# Mutations in a minibinder designed against alanyl-tRNA synthetase

The target, alanyl-tRNA synthetase from Gemmataceae (possibly a single domain): MRALIATLALVTGQFGFAEQPAKKDLPKPLPDNVIKAWKDAGATVGWMKVEASGVLSFVEKPEAGAIPAFRFLKWKDGVVGKLPAPEASFGLDLAKTEVTDAGLKELANLKNLASLALCETKVTDAAVEALQKVLPKCFIFHC

The starting design, an 86-residue minibinder: SPYEFLDPEDRELFERYSGKLRSEPEKVPLEDAVEMIRIFFRHQLSFKRFAKDNNPEAAEELREIFRIVFDRLEEDGLSPLAVAAQ

The binder's second helix lies against target F139 and the acidic helical residues D125 and E129. Its third helix covers target V50, E51 and A52, while the following loop and fourth helix reach target P21, K24 and the strands around V50 and I67. All structures and binding effects described here are computed; none are measured.

Each step mutates one binder residue in the best design so far and is compared with that design.

## Step 1: G77->W

Binder G77, in a loop, shares a backbone hydrogen bond with target K24. Tryptophan here scores far below the starting design. It only grazes target K23, and both that bond and the salt bridge from binder K48 to target D125 disappear. The loop may need glycine's small size or backbone freedom.

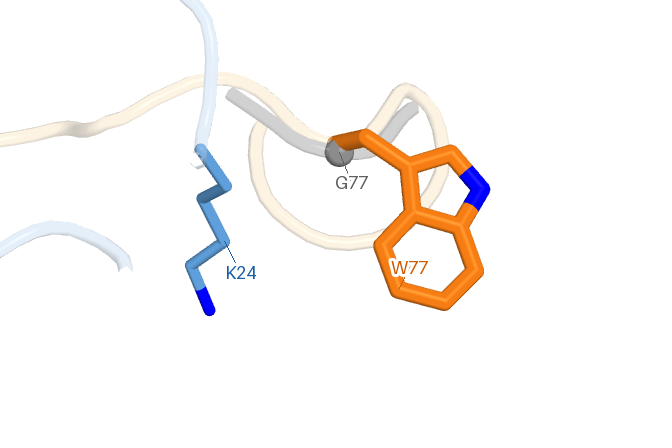
G77->W beside target K24, with the old side chain gray, the new one orange and target residues blue. Throughout, dashed lines are the polar contacts of just the one model drawn; the description keeps to bonds found in a majority of the models.

## Step 2: V34->L

Binder V34, in helix 2, has no lasting contact with the target. Leucine is predicted to diminish binding sharply. It makes no contact either, but binder L81 loses target L56 and F139, so the larger side chain may disturb the interface indirectly.

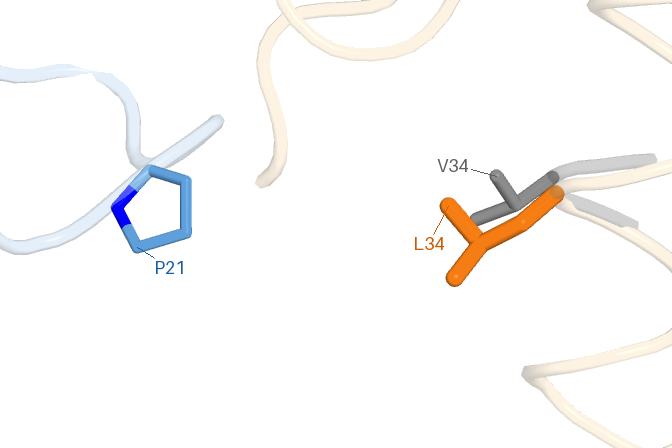
V34->L with target P21.

## Step 3: F70->H

Binder F70, in helix 3, rests against target V50, E51 and A52. With histidine, predicted binding is essentially unchanged, and F70 stays. The new ring covers the same residues and hydrogen-bonds to the backbone of V50 and A52, perhaps offsetting the cost of burying a more polar group.

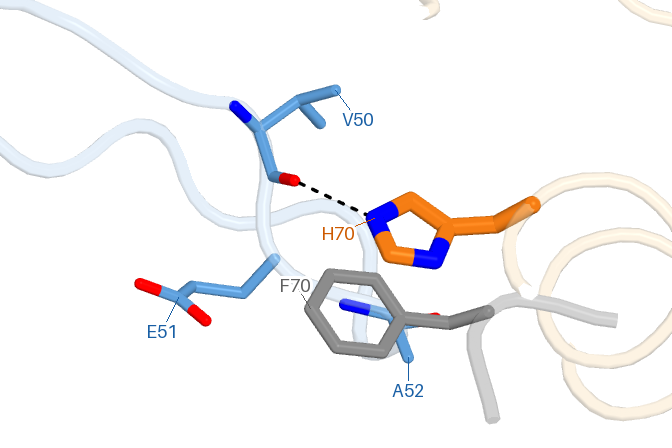
F70->H with target V50, E51 and A52.

## Step 4: M36->L

Binder M36, in helix 2, does not engage the target. The leucine variant scores level with the starting design and is not kept. Leucine also stays clear, and the swap appears tolerated even though binder K48 loses its salt bridge to target D125.

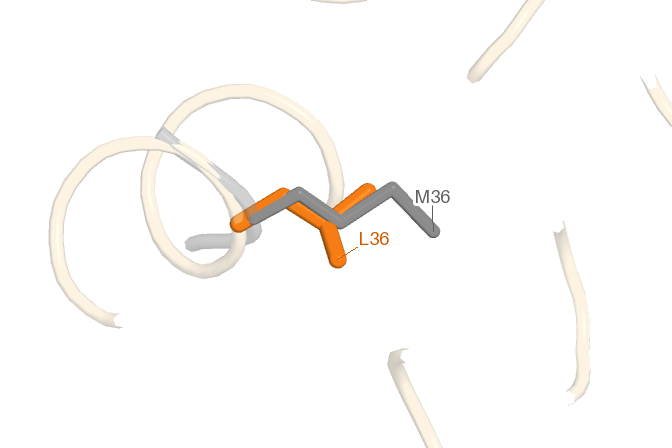
M36->L, with no target residue near enough to draw.

## Step 5: F66->I

Binder F66, in helix 3, lies over target A52 and G54. The isoleucine variant is predicted to bind worse. It just brushes A52, and the binder shifts on the target. A broad, flat ring probably covers these small residues better than a short, branched chain.

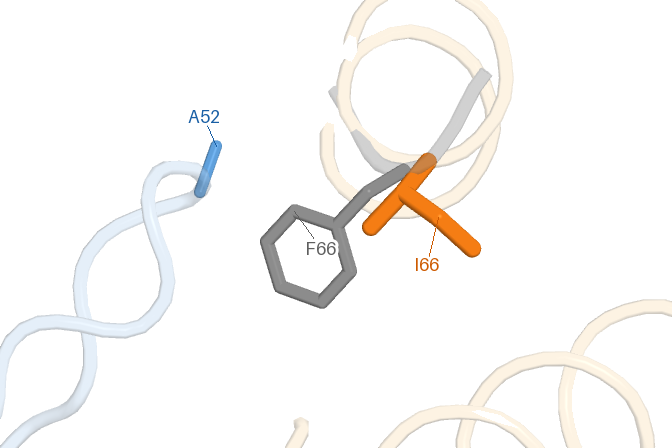
F66->I near target A52, with the old binder laid onto the new pose.

## Step 6: R42->E

Binder R42, in helix 2, only skims target Q132 and P136. Reversing its charge is computed to be unfavorable. Glutamate makes the same faint contacts, while binder L45 loses target D125. Added negative charge may suit a helix facing acidic residues poorly.

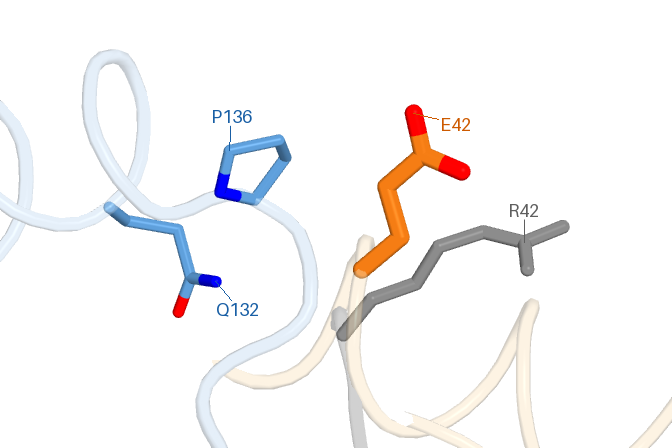
R42->E with target Q132 and P136.

## Step 7: N55->P

Binder N55 sits in the loop between helices 2 and 3, without a stable target contact. Proline is predicted to boost binding and is carried forward. It stays off the target too, so the contacts offer no explanation, though its ring may stiffen the loop and steady the helices.

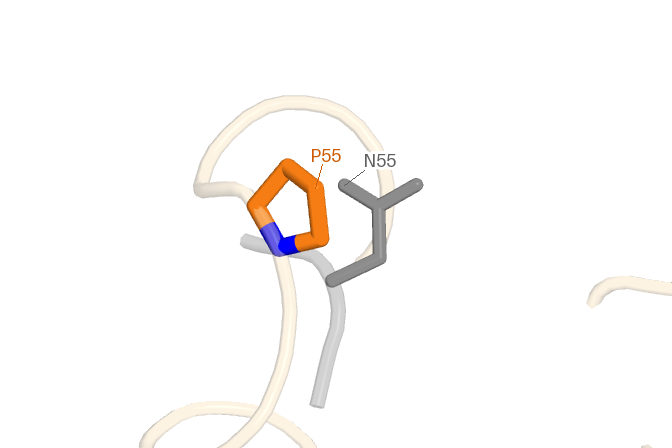
N55->P, with no target residue near enough to draw.

## Step 8: E75->A

Binder E75, in helix 3, makes no persistent contact with the target. Alanine scores above the best design so far and joins P55 in it. No contact forms at this position. Alanine favors helices and may ease repulsion beside the binder's own E74 and D76.

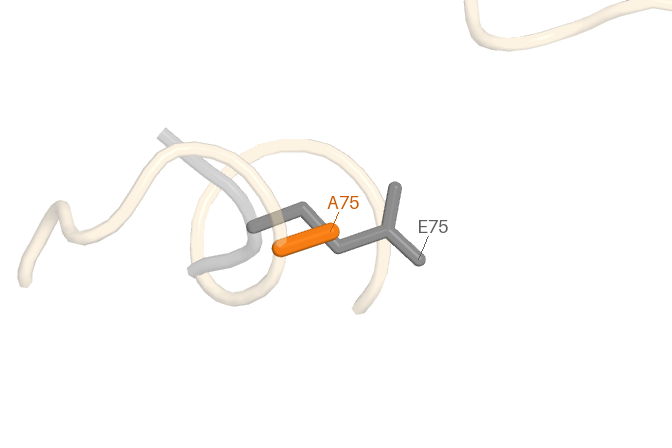
E75->A, with no target residue near enough to draw.

## Step 9: R49->Y

Binder R49, in helix 2, forms a salt bridge with target E129. Tyrosine is predicted to destabilize the complex. It leans on target D125 and hydrogen-bonds to it, but this neutral interaction apparently cannot replace the charge pair. Binder F41, R42 and K48 also lose contacts.

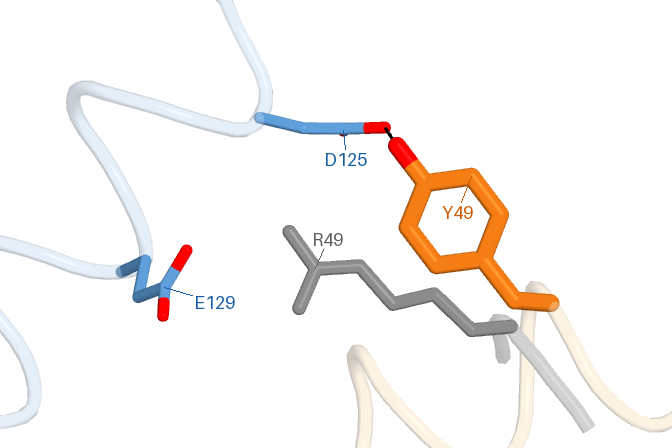
R49->Y with target D125 and E129.

## Step 10: G77->W

Binder G77, now in a design carrying P55 and A75, still bonds to the backbone of target K24. Tryptophan is predicted to bind much worse. This time the bond survives, so its loss cannot explain both results. Helix 2 loses contacts in both cases, suggesting that bulk in this loop unsettles the wider fit.

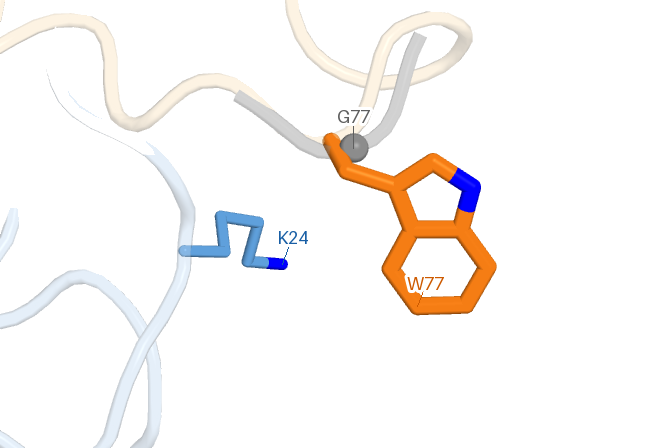
G77->W beside target K24.

## Step 11: Q44->G

Binder Q44, in helix 2, presses against target F139. Removing its side chain is predicted to diminish binding. Glycine leaves that contact unmade, and binder L78 and V83 lose target P21. Lost surface and glycine's tendency to loosen helices could both contribute.

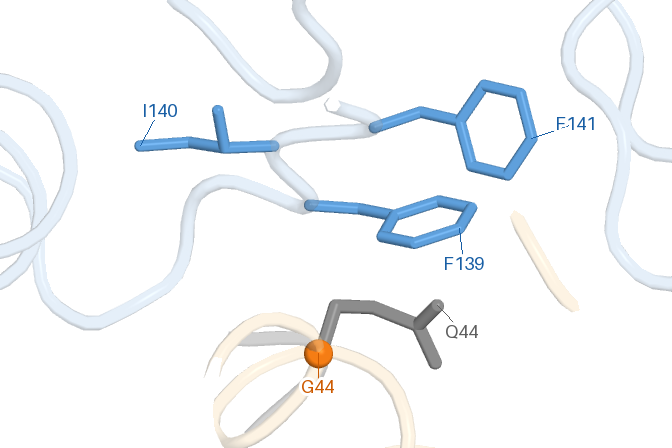
Q44->G with target F139, I140 and F141.

## Step 12: L81->F

Binder L81, in helix 4, nestles against target K49, V50 and I67. Phenylalanine is computed to be strongly unfavorable. The ring additionally reaches target M48, L56 and S115, but binder S79, V83 and Q86 lose contacts with target G65, A22 and E19, respectively. It may fit only by displacing its neighbors.

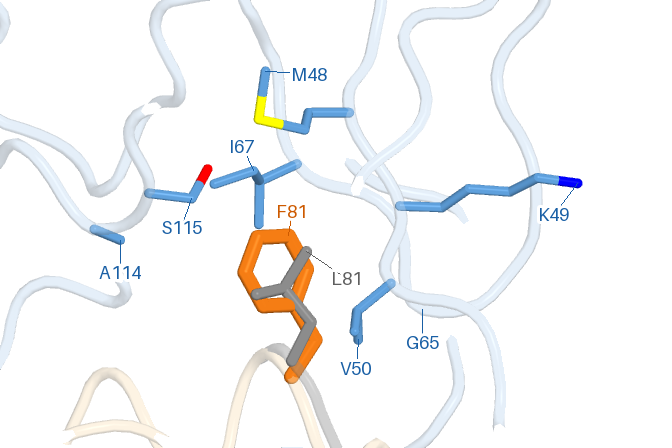
L81->F among target M48, K49, V50, I67 and S115.

## Step 13: K52->R

Binder K52, in helix 2, holds no regular target contact. Arginine scores below the best design so far, despite preserving the charge. It does not engage the target either, and although binder Q86 loses target E19, the cause is unclear.

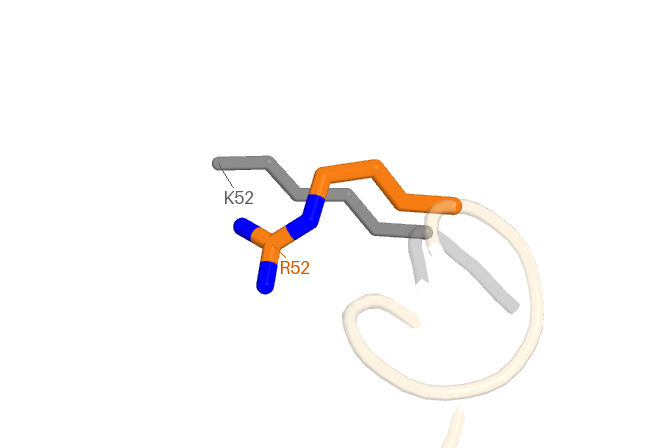
K52->R, with no target residue near enough to draw.

## Step 14: K48->Q

Binder K48, in helix 2, forms a salt bridge with target D125 and a hydrogen bond to the backbone of target H142. The complex is predicted to be destabilized by glutamine, which keeps only the hydrogen bond. Positive charge seems useful here, even though binder R49 now pairs with D125.

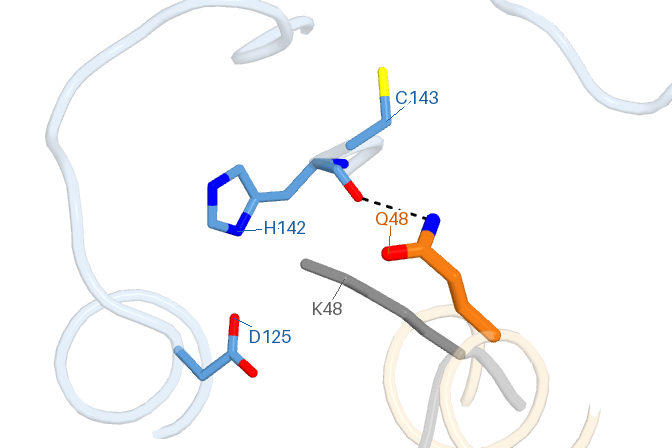
K48->Q with target D125, H142 and C143.

## Step 15: L81->H

Binder L81 occupies the patch formed by target K49, V50 and I67. Histidine is computed to be about neutral, and leucine stays. The ring keeps those contacts, adds target M48 and hydrogen-bonds to target S115. Smaller than phenylalanine, it may fit without crowding while finding a polar partner.

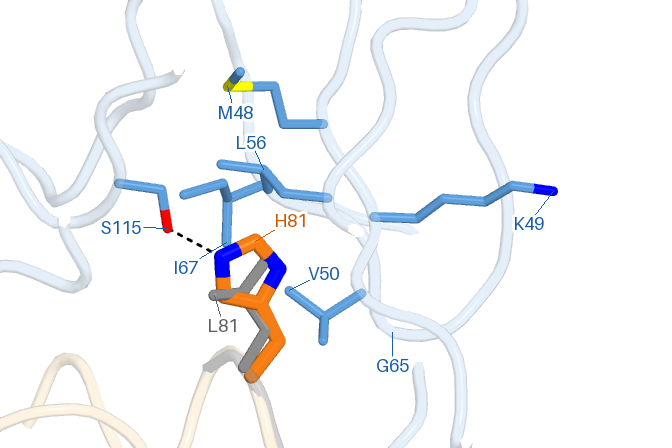
L81->H among target M48, K49, V50, I67 and S115.

## Step 16: F66->M

Binder F66 covers target A52 and G54. Methionine scores far below the best design so far. Like isoleucine, it hardly reaches A52, and the binder moves. New hydrogen bonds from binder Q44 accompany lost contacts at F41, R42 and E74. Hydrophobicity alone seems insufficient without the ring's shape.

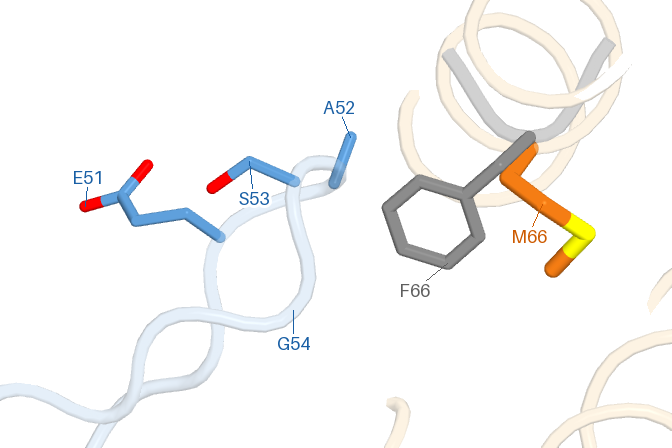
F66->M with target E51, A52, S53 and G54.

## Step 17: R42->D

In the best design so far, binder R42 lies along target K137. Aspartate is predicted to diminish binding greatly. It only skims target P136, and binder L45 again loses target D125. Both acids fare poorly despite the nearby lysine, suggesting that arginine's reach or charge matters. Aspartate is also shorter than glutamate and less suited to helices.

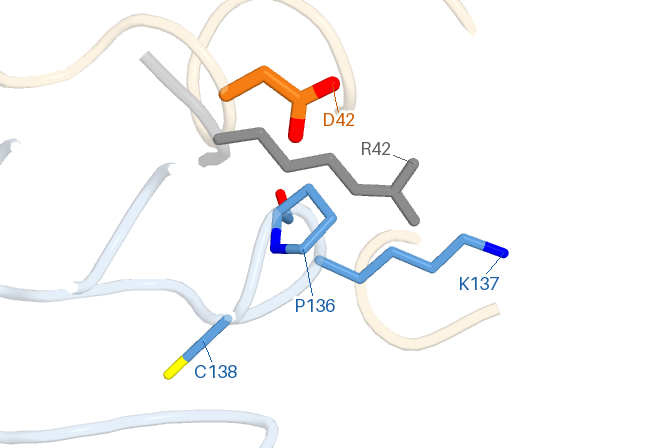
R42->D with target P136, K137 and C138.

## Step 18: L81->Y

Binder L81 meets target K49, V50 and I67. The tyrosine variant is predicted to bind far worse. Its placement on the target is too uncertain to read contacts from, but the result agrees with the idea that rings larger than histidine's crowd this patch.

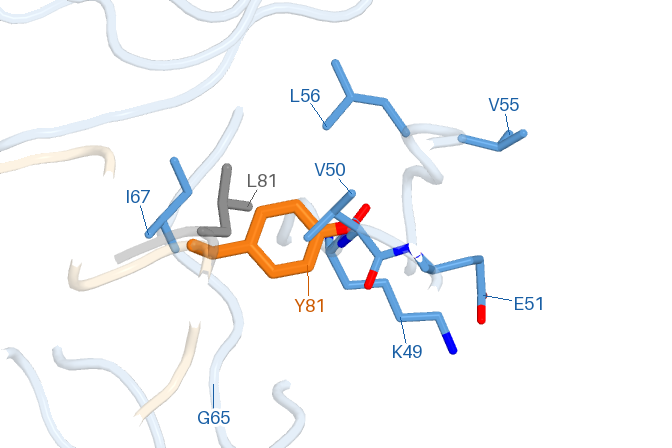
L81->Y laid onto the earlier design's pose, with target K49, V50, L56 and I67.

## The resulting design

The best design overall carries N55->P and E75->A: SPYEFLDPEDRELFERYSGKLRSEPEKVPLEDAVEMIRIFFRHQLSFKRFAKDNPPEAAEELREIFRIVFDRLEADGLSPLAVAAQ

It scores far above the starting design, and its interface is predicted with confidence. Neither mutated residue touches the target, so the gains plausibly arise within the binder.

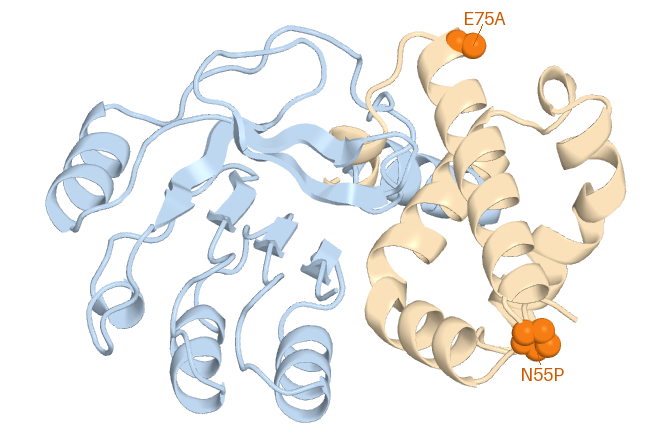
The whole complex, with the target pale blue, the binder pale orange and the side chains that differ from the start as orange spheres.

## What this target wants from a binder

Along binder helix 2, the predictions favor positive side chains at 48 and 49, facing target D125 and E129, and arginine over acids at 42. Target F139 is covered by binder F41 and Q44, with glutamine preferred to glycine. In helix 3, they favor an aromatic ring at 66 over target A52 and G54, and phenylalanine or histidine at 70. Glycine suits position 77, beside target K24, while position 81 takes leucine or histidine against target K49, V50 and I67. Binder E74, L78, S79, V83 and Q86 hold the target's N-terminal loop, although they remain untested.

The predictions disfavor tryptophan at 77, phenylalanine or tyrosine at 81, isoleucine or methionine at 66, and even the conservative V34->L and K52->R. Additional contacts at one position do not ensure better predicted binding. Here the predictions favor preserving the interface and adjusting its scaffold, with proline at 55 and alanine at 75.